The surface that this binder covers, on a DUF3293 domain-containing protein from Lacimicrobium alkaliphilum, is made mostly of loops, with a little helix and strand. It includes the target's C-terminal tail and a nearby loop from the middle of the chain, where charged side chains mingle with hydrophobic ones. The binder is a helical minibinder of 91 residues.

Target sequence: MTENTDSCAIRQLWQHYSETVFLPEQPLPDWPQAGIVTACNPRGKVLSDNENAALNDKLSNHLHRLSLPYIRLSGCSPDLRHREPSLLVSCTQDQAMSLAGEFKQNAFFWIENDELYLCPCLLQGMPTRSLGHFAERLIHR

Starting design: MSERARRRRLFVRFFFFVLGEVFLEAIEGNPAVAALSGSELAGLRKEVARELFADAEREFERYEGDDREEFLEELRRRMRERLEELLRRRR

Predicted structure:
Amino acid sequence: MTENTDSCAIRQLWQHYSETVFLPEQPLPDWPQAGIVTACNPRGKVLSDNENAALNDKLSNHLHRLSLPYIRLSGCSPDLRHREPSLLVSCTQDQAMSLAGEFKQNAFFWIENDELYLCPCLLQGMPTRSLGHFAERLIHR
Amino acid sequence: MSERARRRRLFVRFFFFVLGEVFLEAIEGNPAVAALSGSELAGLRKEVARELFADAEREFERYEGDDREEFLEELRRRMRERLEELLRRRR
């Protein structure tokens, strides 16, 4: 029962990640491949807005040192009530995985040939999952 | 990439840009939409897209430059109308 409860919680979390929509804060670039990563809420532990802002500053400073272009966007629940500041980064998939791991993220998103993928990082046992065309997940002001 | 493929990529980006605008507007301004679950919202978005995509793609090929803004305004209008119709039918 305990193992089934933990597995159920992991699958529920994966399902929630799979429903993510994105709200860009800047014009979307035309990059052939990109990752979406955040430094917010490491290991899924909810932190304050100030703590998360500091962590995302560390992430963006890291990207500057690596000369990786990025823009800001939010990963959101479909009703937009839960929003997590994130970065769309022009990088390789290995770089996106490294960034997610550095900032202790359960998962990250990968975009290649306009297809969006949900990729596991710390959340082991879950397969990479196609979420369809990235454009279909966008909400715009 | 071929010119036709490039033009289709551009259409897909414009189409879903406008759809995203319409749905954000609805979520923020229409209580009936704001009350829907994430799953219901995703379903409605897919239905609006499915009903309008092919006709919009054919129409898009006739628009260039400044005329493109007029096309996008008409597309917004159609998407709003279709969403309202689908909301009425869900009762």

All the structures and binding effects described here are computed, and nothing has been measured.

In the starting design, the binder's helix 1 supplies most of the contacts. Its R9 forms salt bridges with target D30 and D114, its R13 with target D30, and its E28 with target R141. Along the same helix, V12 rests against target H133, F16 against target A135 and E136, and F17 and E21 against target H140. Binder L24 covers target I139, H140 and R141, and binder I27 meets target L80. From the binder's helix 3, L41 lies against target D79, while R45 hydrogen-bonds to the backbone of target E136 and L138.

Each step makes one mutation in the working design, meaning the best design so far.

## Step 1: L41→F

The L41→F variant is compared with the starting design, and its predicted binding is far worse. Binder L41 sits against target D79, but with phenylalanine the binder has no reliable placement on the target. A rigid aromatic ring may be too bulky beside this loop, though there are no dependable new contacts to confirm it. Leucine stays.

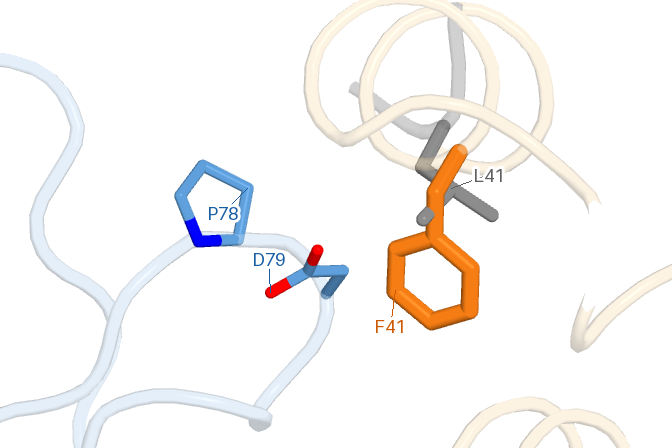
L41→F beside target P78 and D79, with the old side chain in gray, the new one in orange and the target's residues in blue. Throughout, dashed lines are the polar contacts of just the one model drawn; the description keeps to bonds found in a majority of the models.

## Step 2: F16→N

The affinity prediction for F16→N is a steep decline from the working design. The ring of binder F16 lies over target A135 and E136, whereas the asparagine variant cannot be positioned with confidence. A short, polar amide is probably a poor substitute for a broad ring against alanine's methyl group and the carbon stem of glutamate. The mutation is dropped.

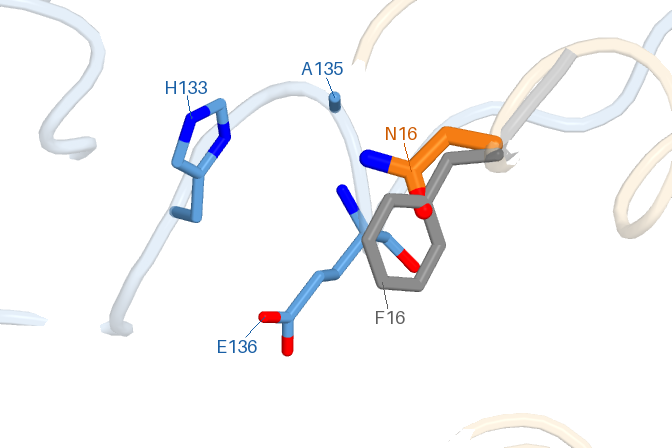
F16→N, with the variant laid onto the earlier design's pose, near target H133, A135 and E136.

## Step 3: L41→A

Swapped into the working design, L41→A is predicted to impair binding severely. The leucine that meets target D79 shrinks to a methyl group, and the bound arrangement becomes uncertain. Since both phenylalanine and alanine fare badly, this position may accept only a narrow range of sizes. The working design is unchanged.

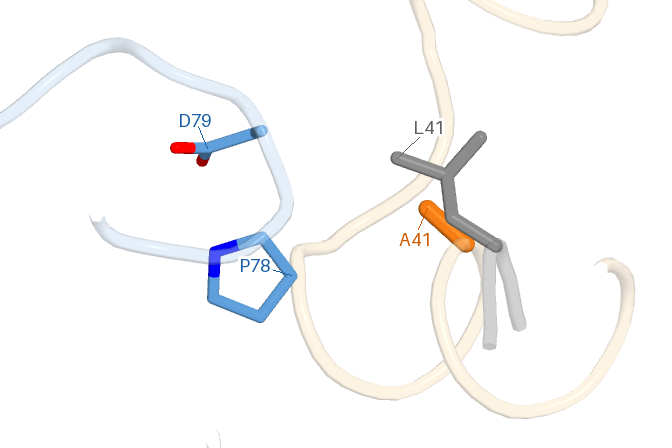
L41→A, shown with target P78 and D79.

## Step 4: L41→V

With L41→V, the binder is expected to outperform the working design by a wide margin. Valine only grazes target P78 and D79, where leucine rests firmly on D79, and the gains appear elsewhere. Binder R13 adds a salt bridge to target D114, binder I27 settles against target D79, and binder L36 gains a backbone hydrogen bond to target R81.

One reading is that the compact, branched valine lets the rest of the binder seat more closely while retaining bulk that alanine lacks. A mutation can thus matter well beyond its own contacts. V41 is carried forward.

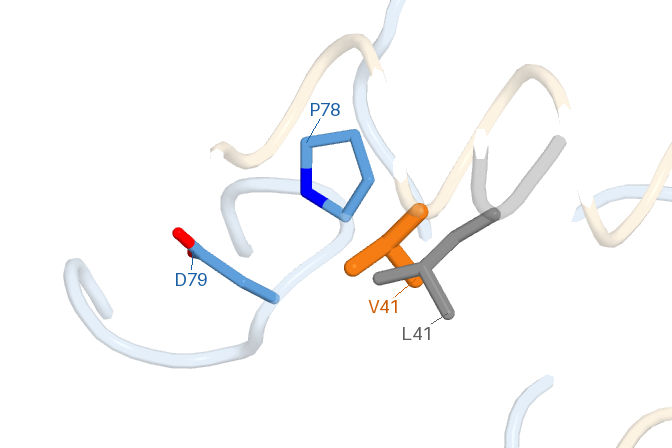
L41→V next to target P78 and D79.

## Step 5: F16→A

The F16→A variant is weighed against the working design, which now carries V41, and its computed binding is much poorer. Removing the ring takes away the surface that covers target A135 and E136, and no convincing bound arrangement emerges. Together with the asparagine result, this suggests that a small side chain is inadequate here, whether polar or not. F16 is retained.

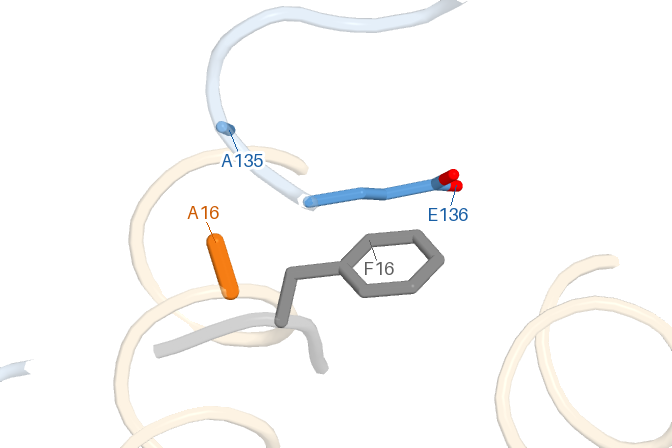
F16→A with target A135 and E136.

## Step 6: F16→Y

For F16→Y, the affinity forecast is an improvement over the working design. Tyrosine lies against target A135 and E136 just as phenylalanine does, so the contacts do not explain the gain. It keeps the ring that asparagine and alanine lack, and its hydroxyl may suit the partly polar surroundings. Y16 joins V41 in the working design.

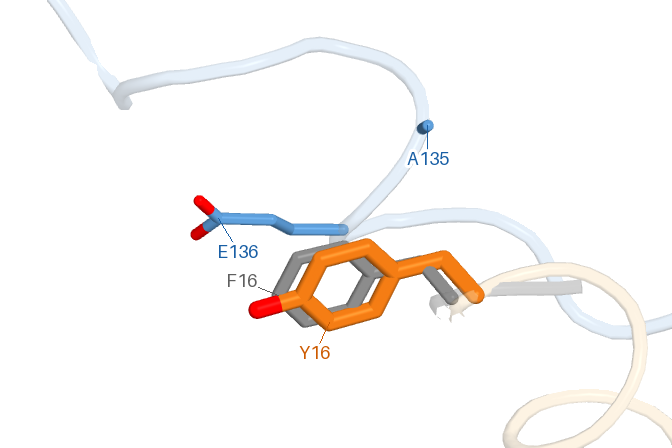
F16→Y beside target A135 and E136.

## Step 7: F17→M

Introduced into the working design, F17→M weakens predicted binding. Binder F17 presses against target H140, which methionine only brushes, and the salt bridge from binder R13 to target D114 is lost as well. A flat ring probably supports the histidine better than a flexible chain does, and may help hold helix 1 in position. Phenylalanine is kept.

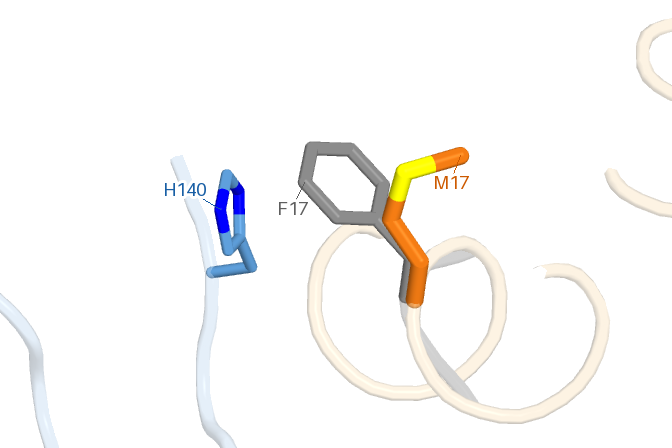
F17→M and target H140.

## Step 8: L24→S

With L24→S, the modelled binder falls far short of the working design. In that design, binder L24 nestles against target I139 and R141, while serine makes only glancing contact with target I139, H140 and R141. The likely cost is hydrophobic contact, since serine is too small and polar to cover an isoleucine or the carbon chain of an arginine. The mutation is set aside.

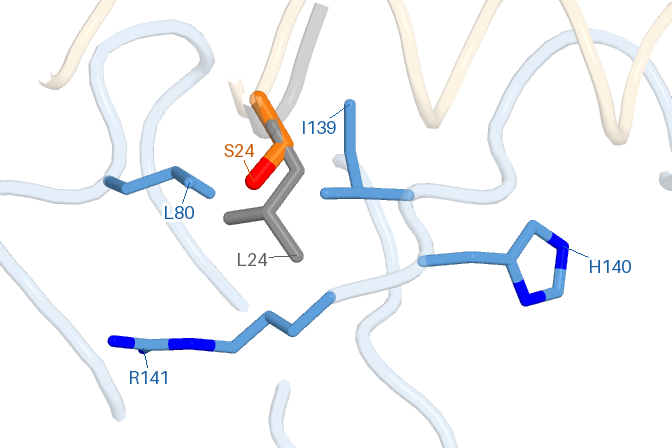
L24→S among target L80, I139, H140 and R141.

## Step 9: G20→L

The G20→L variant is set against the working design, and its binding is predicted to be far worse. Binder G20 lies in light contact with target L138, I139 and H140, and with leucine there the complex can no longer be modelled reliably. A glycine in a helix can look like an empty spot to fill, but here the absence of a side chain may be what leaves room for the target's tail. G20 stays.

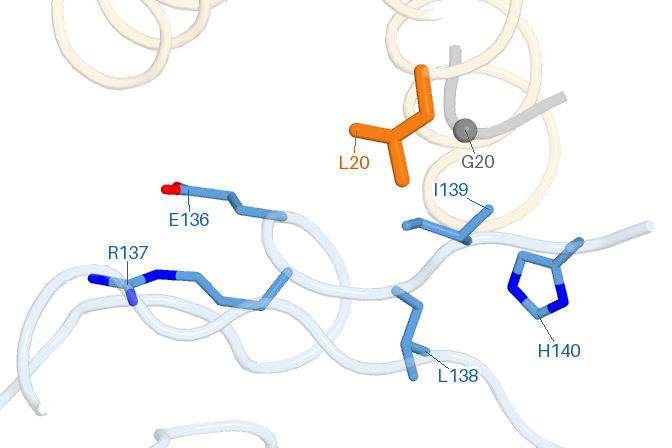
G20→L alongside target E136, R137, L138, I139 and H140.

## Step 10: E28→N

Predicted affinity for E28→N shows a decline from the working design. Binder E28 forms a salt bridge with target R141, whereas asparagine finds no lasting partner on the target. It is both shorter than glutamate and uncharged, so losing the ion pair is a plausible cause. The design keeps E28.

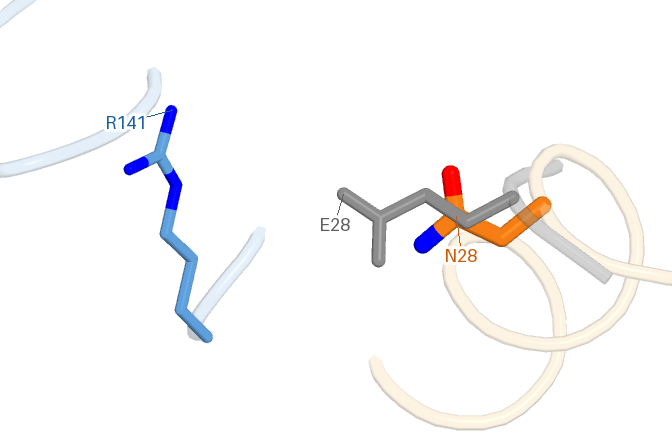
E28→N with target R141.

## Step 11: G20→A

Placed in the working design, G20→A sharply reduces computed binding. Alanine makes firmer contact with target I139 than glycine does. However, binder R45 loses its hydrogen bonds to the backbone of target E136 and L138, and binder R13 loses its salt bridge to target D114.

Even a methyl group appears to shift the tail relative to the binder, which fits the leucine result. A new local contact has to be judged against what it disturbs elsewhere. Glycine remains.

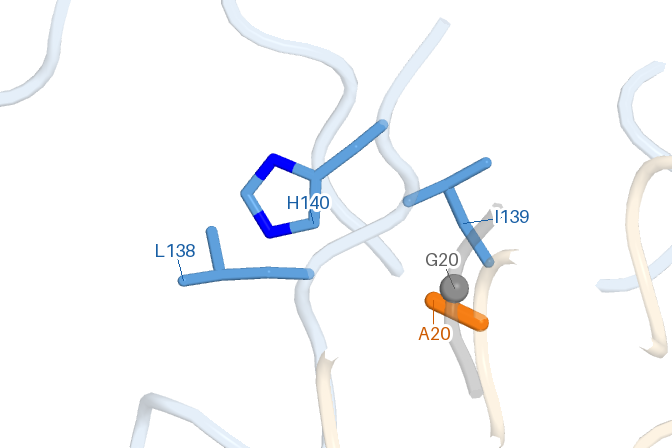
G20→A near target L138, I139 and H140.

## Step 12: L24→Y

Carrying L24→Y, the binder is predicted to outperform the working design. Tyrosine keeps leucine's contacts with target I139 and R141 and also lies against target L23, L80 and H140. Binder G20 gains a backbone-to-backbone hydrogen bond with target H140, and binder E28 trades its salt bridge with target R141 for one with target R83.

The larger ring seems to span the space between the tail and the neighbouring leucines. Serine, leucine and tyrosine together suggest that this site rewards broader coverage. Y24 is carried forward with Y16 and V41.

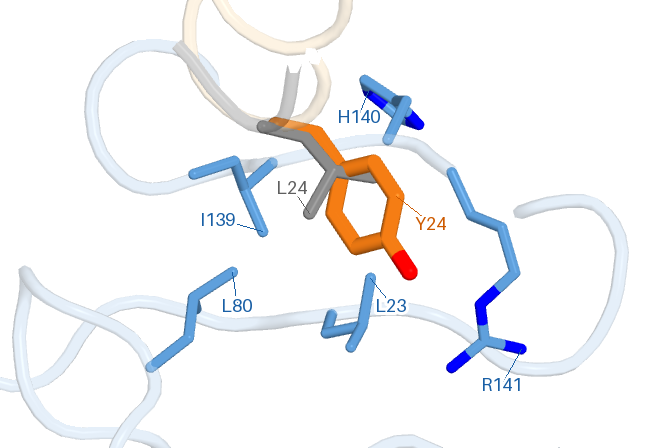
L24→Y with target L23, L80, I139, H140 and R141.

## Step 13: R45→I

The R45→I variant is compared with the updated working design, and its modelled binding is far weaker. Binder R45 donates hydrogen bonds to the backbone of target E136 and L138, while isoleucine merely skims target I139. Binder V41 gains closer contact with target P78, evidently too little to compensate. Arginine's long reach and polar tip probably anchor the tail in a way that a short hydrocarbon cannot. R45 is retained.

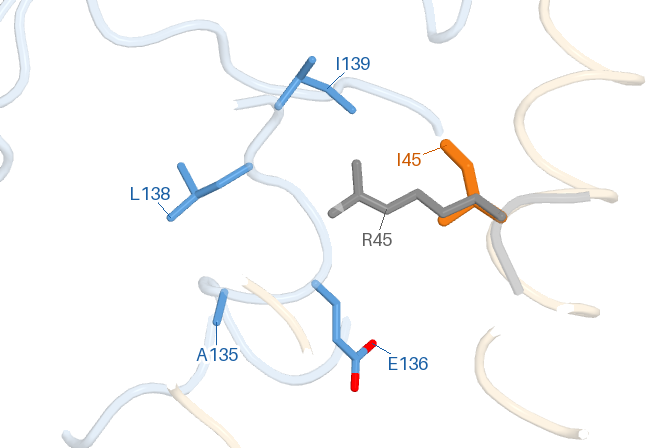
R45→I beside target A135, E136, L138 and I139.

## Step 14: L36→Q

The affinity prediction for L36→Q shows no real departure from the working design. L36, in a loop of the binder, makes a backbone hydrogen bond to target R81, and glutamine has only faint contact with target D79 and R81. The contacts do not explain why losing that bond costs so little, though it may simply be a minor contributor. Leucine stays in place.

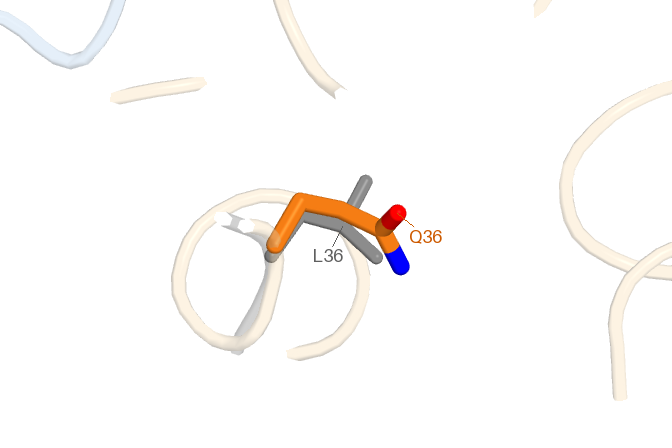
L36→Q, with no target residue close enough to be drawn.

## Step 15: A42→K

Swapped into the working design, A42→K leaves predicted binding essentially unaltered. Both alanine and lysine rest against target P78. The part of the side chain nearest the backbone probably supplies this contact, and lysine's charged end gains no salt bridge. The mutation is not carried forward.

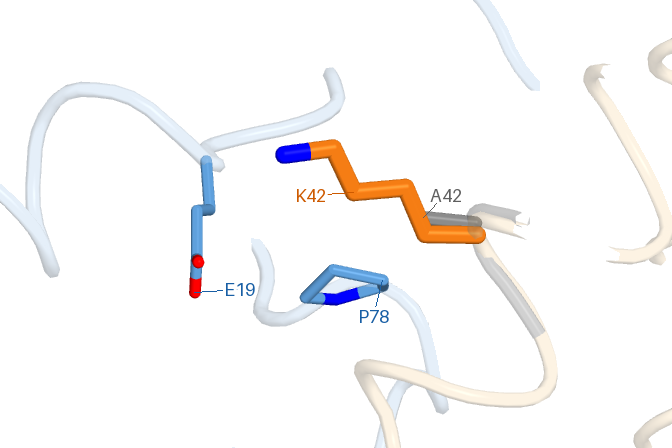
A42→K near target E19 and P78.

## Step 16: G38→H

With G38→H, the binder is expected to perform much like the working design. Binder G38 makes a backbone hydrogen bond to target D79. Histidine instead hydrogen-bonds to target E19 and leans on target P78 and D79, in what may be an even exchange. Unlike binder G20, this glycine can give way to a sizeable side chain, but with no clear gain it is kept.

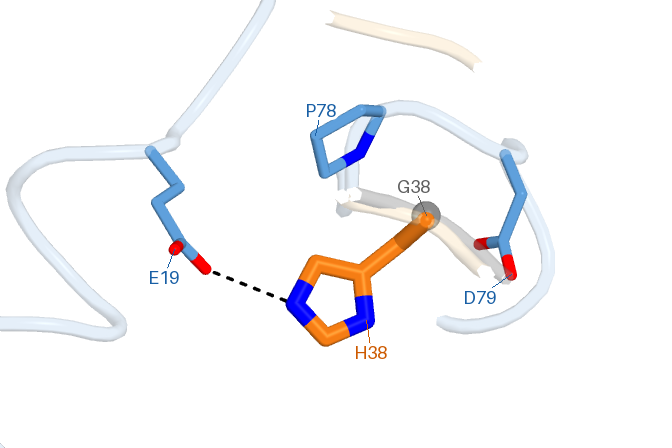
G38→H with target E19, P78 and D79.

## Step 17: E21→L

The E21→L variant is evaluated against the working design, and its computed binding is about equivalent. Binder E21 has only marginal contact with target H140 in the working design, and leucine fits more snugly against that residue. The added contact may count for little because binder F17, G20 and Y24 already engage the same histidine. E21 remains.

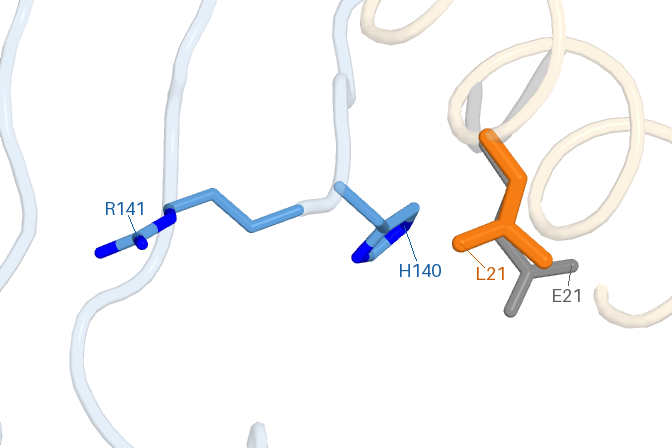
E21→L next to target H140 and R141.

## Step 18: A34→E

For A34→E, predicted affinity is about level with the working design. This position in the binder's helix 2 makes a backbone hydrogen bond to target R81 with either residue, as suits a bond that needs no particular side chain. Glutamate forms no salt bridge with that arginine, a reminder that nearby opposite charges do not always pair. Alanine is kept.

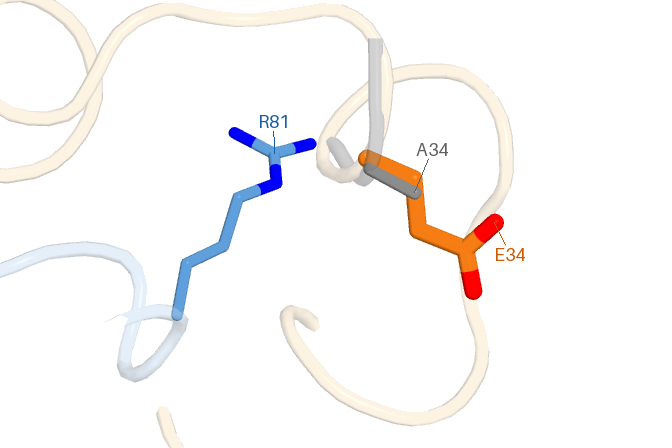
A34→E and target R81.

## The resulting design

The best design overall carries F16→Y, L24→Y and L41→V. It is predicted to bind far better than the starting design, and its interface is modelled with confidence.

Final sequence: MSERARRRRLFVRFFYFVLGEVFYEAIEGNPAVAALSGSEVAGLRKEVARELFADAEREFERYEGDDREEFLEELRRRMRERLEELLRRRR

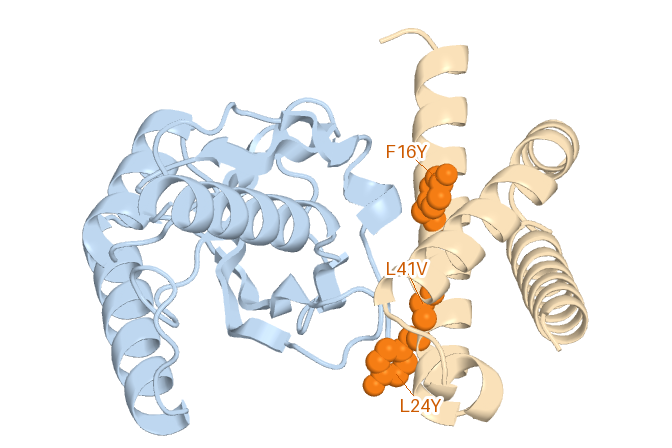
The whole final complex, with the target in pale blue, the binder in pale orange and the side chains that differ from the start as orange spheres.

## What this target wants from a binder

The predictions favor aromatic side chains along the binder's helix 1, facing the target's C-terminal segment. Tyrosine is the best residue tried at position 16, over target A135 and E136, and at position 24, where it links the tail to target L23 and L80. Small side chains at either position are heavily penalized. At binder position 17, phenylalanine does better than methionine against target H140. Amid these rings, position 20 is best left as glycine, which apparently lets the two backbones come close enough to hydrogen-bond.

Around this core, the predictions favor long, charged side chains that reach a partner: binder R45 for the backbone of target E136 and L138, and binder E28 for a target arginine, R83 in the final design. The shorter, neutral replacements tried lose those bonds and lower predicted binding. Binder R9, V12 and I27 also contact the target, though no mutation tests their importance.

Beside target P78 and D79, binder position 41 does best with a compact, branched hydrophobic residue. Valine is far ahead of leucine, and both alanine and phenylalanine are best avoided. Binder positions 21, 34, 36, 38 and 42 each tolerate the one substitution tried, but added bulk, polarity or charge there brings no predicted gain.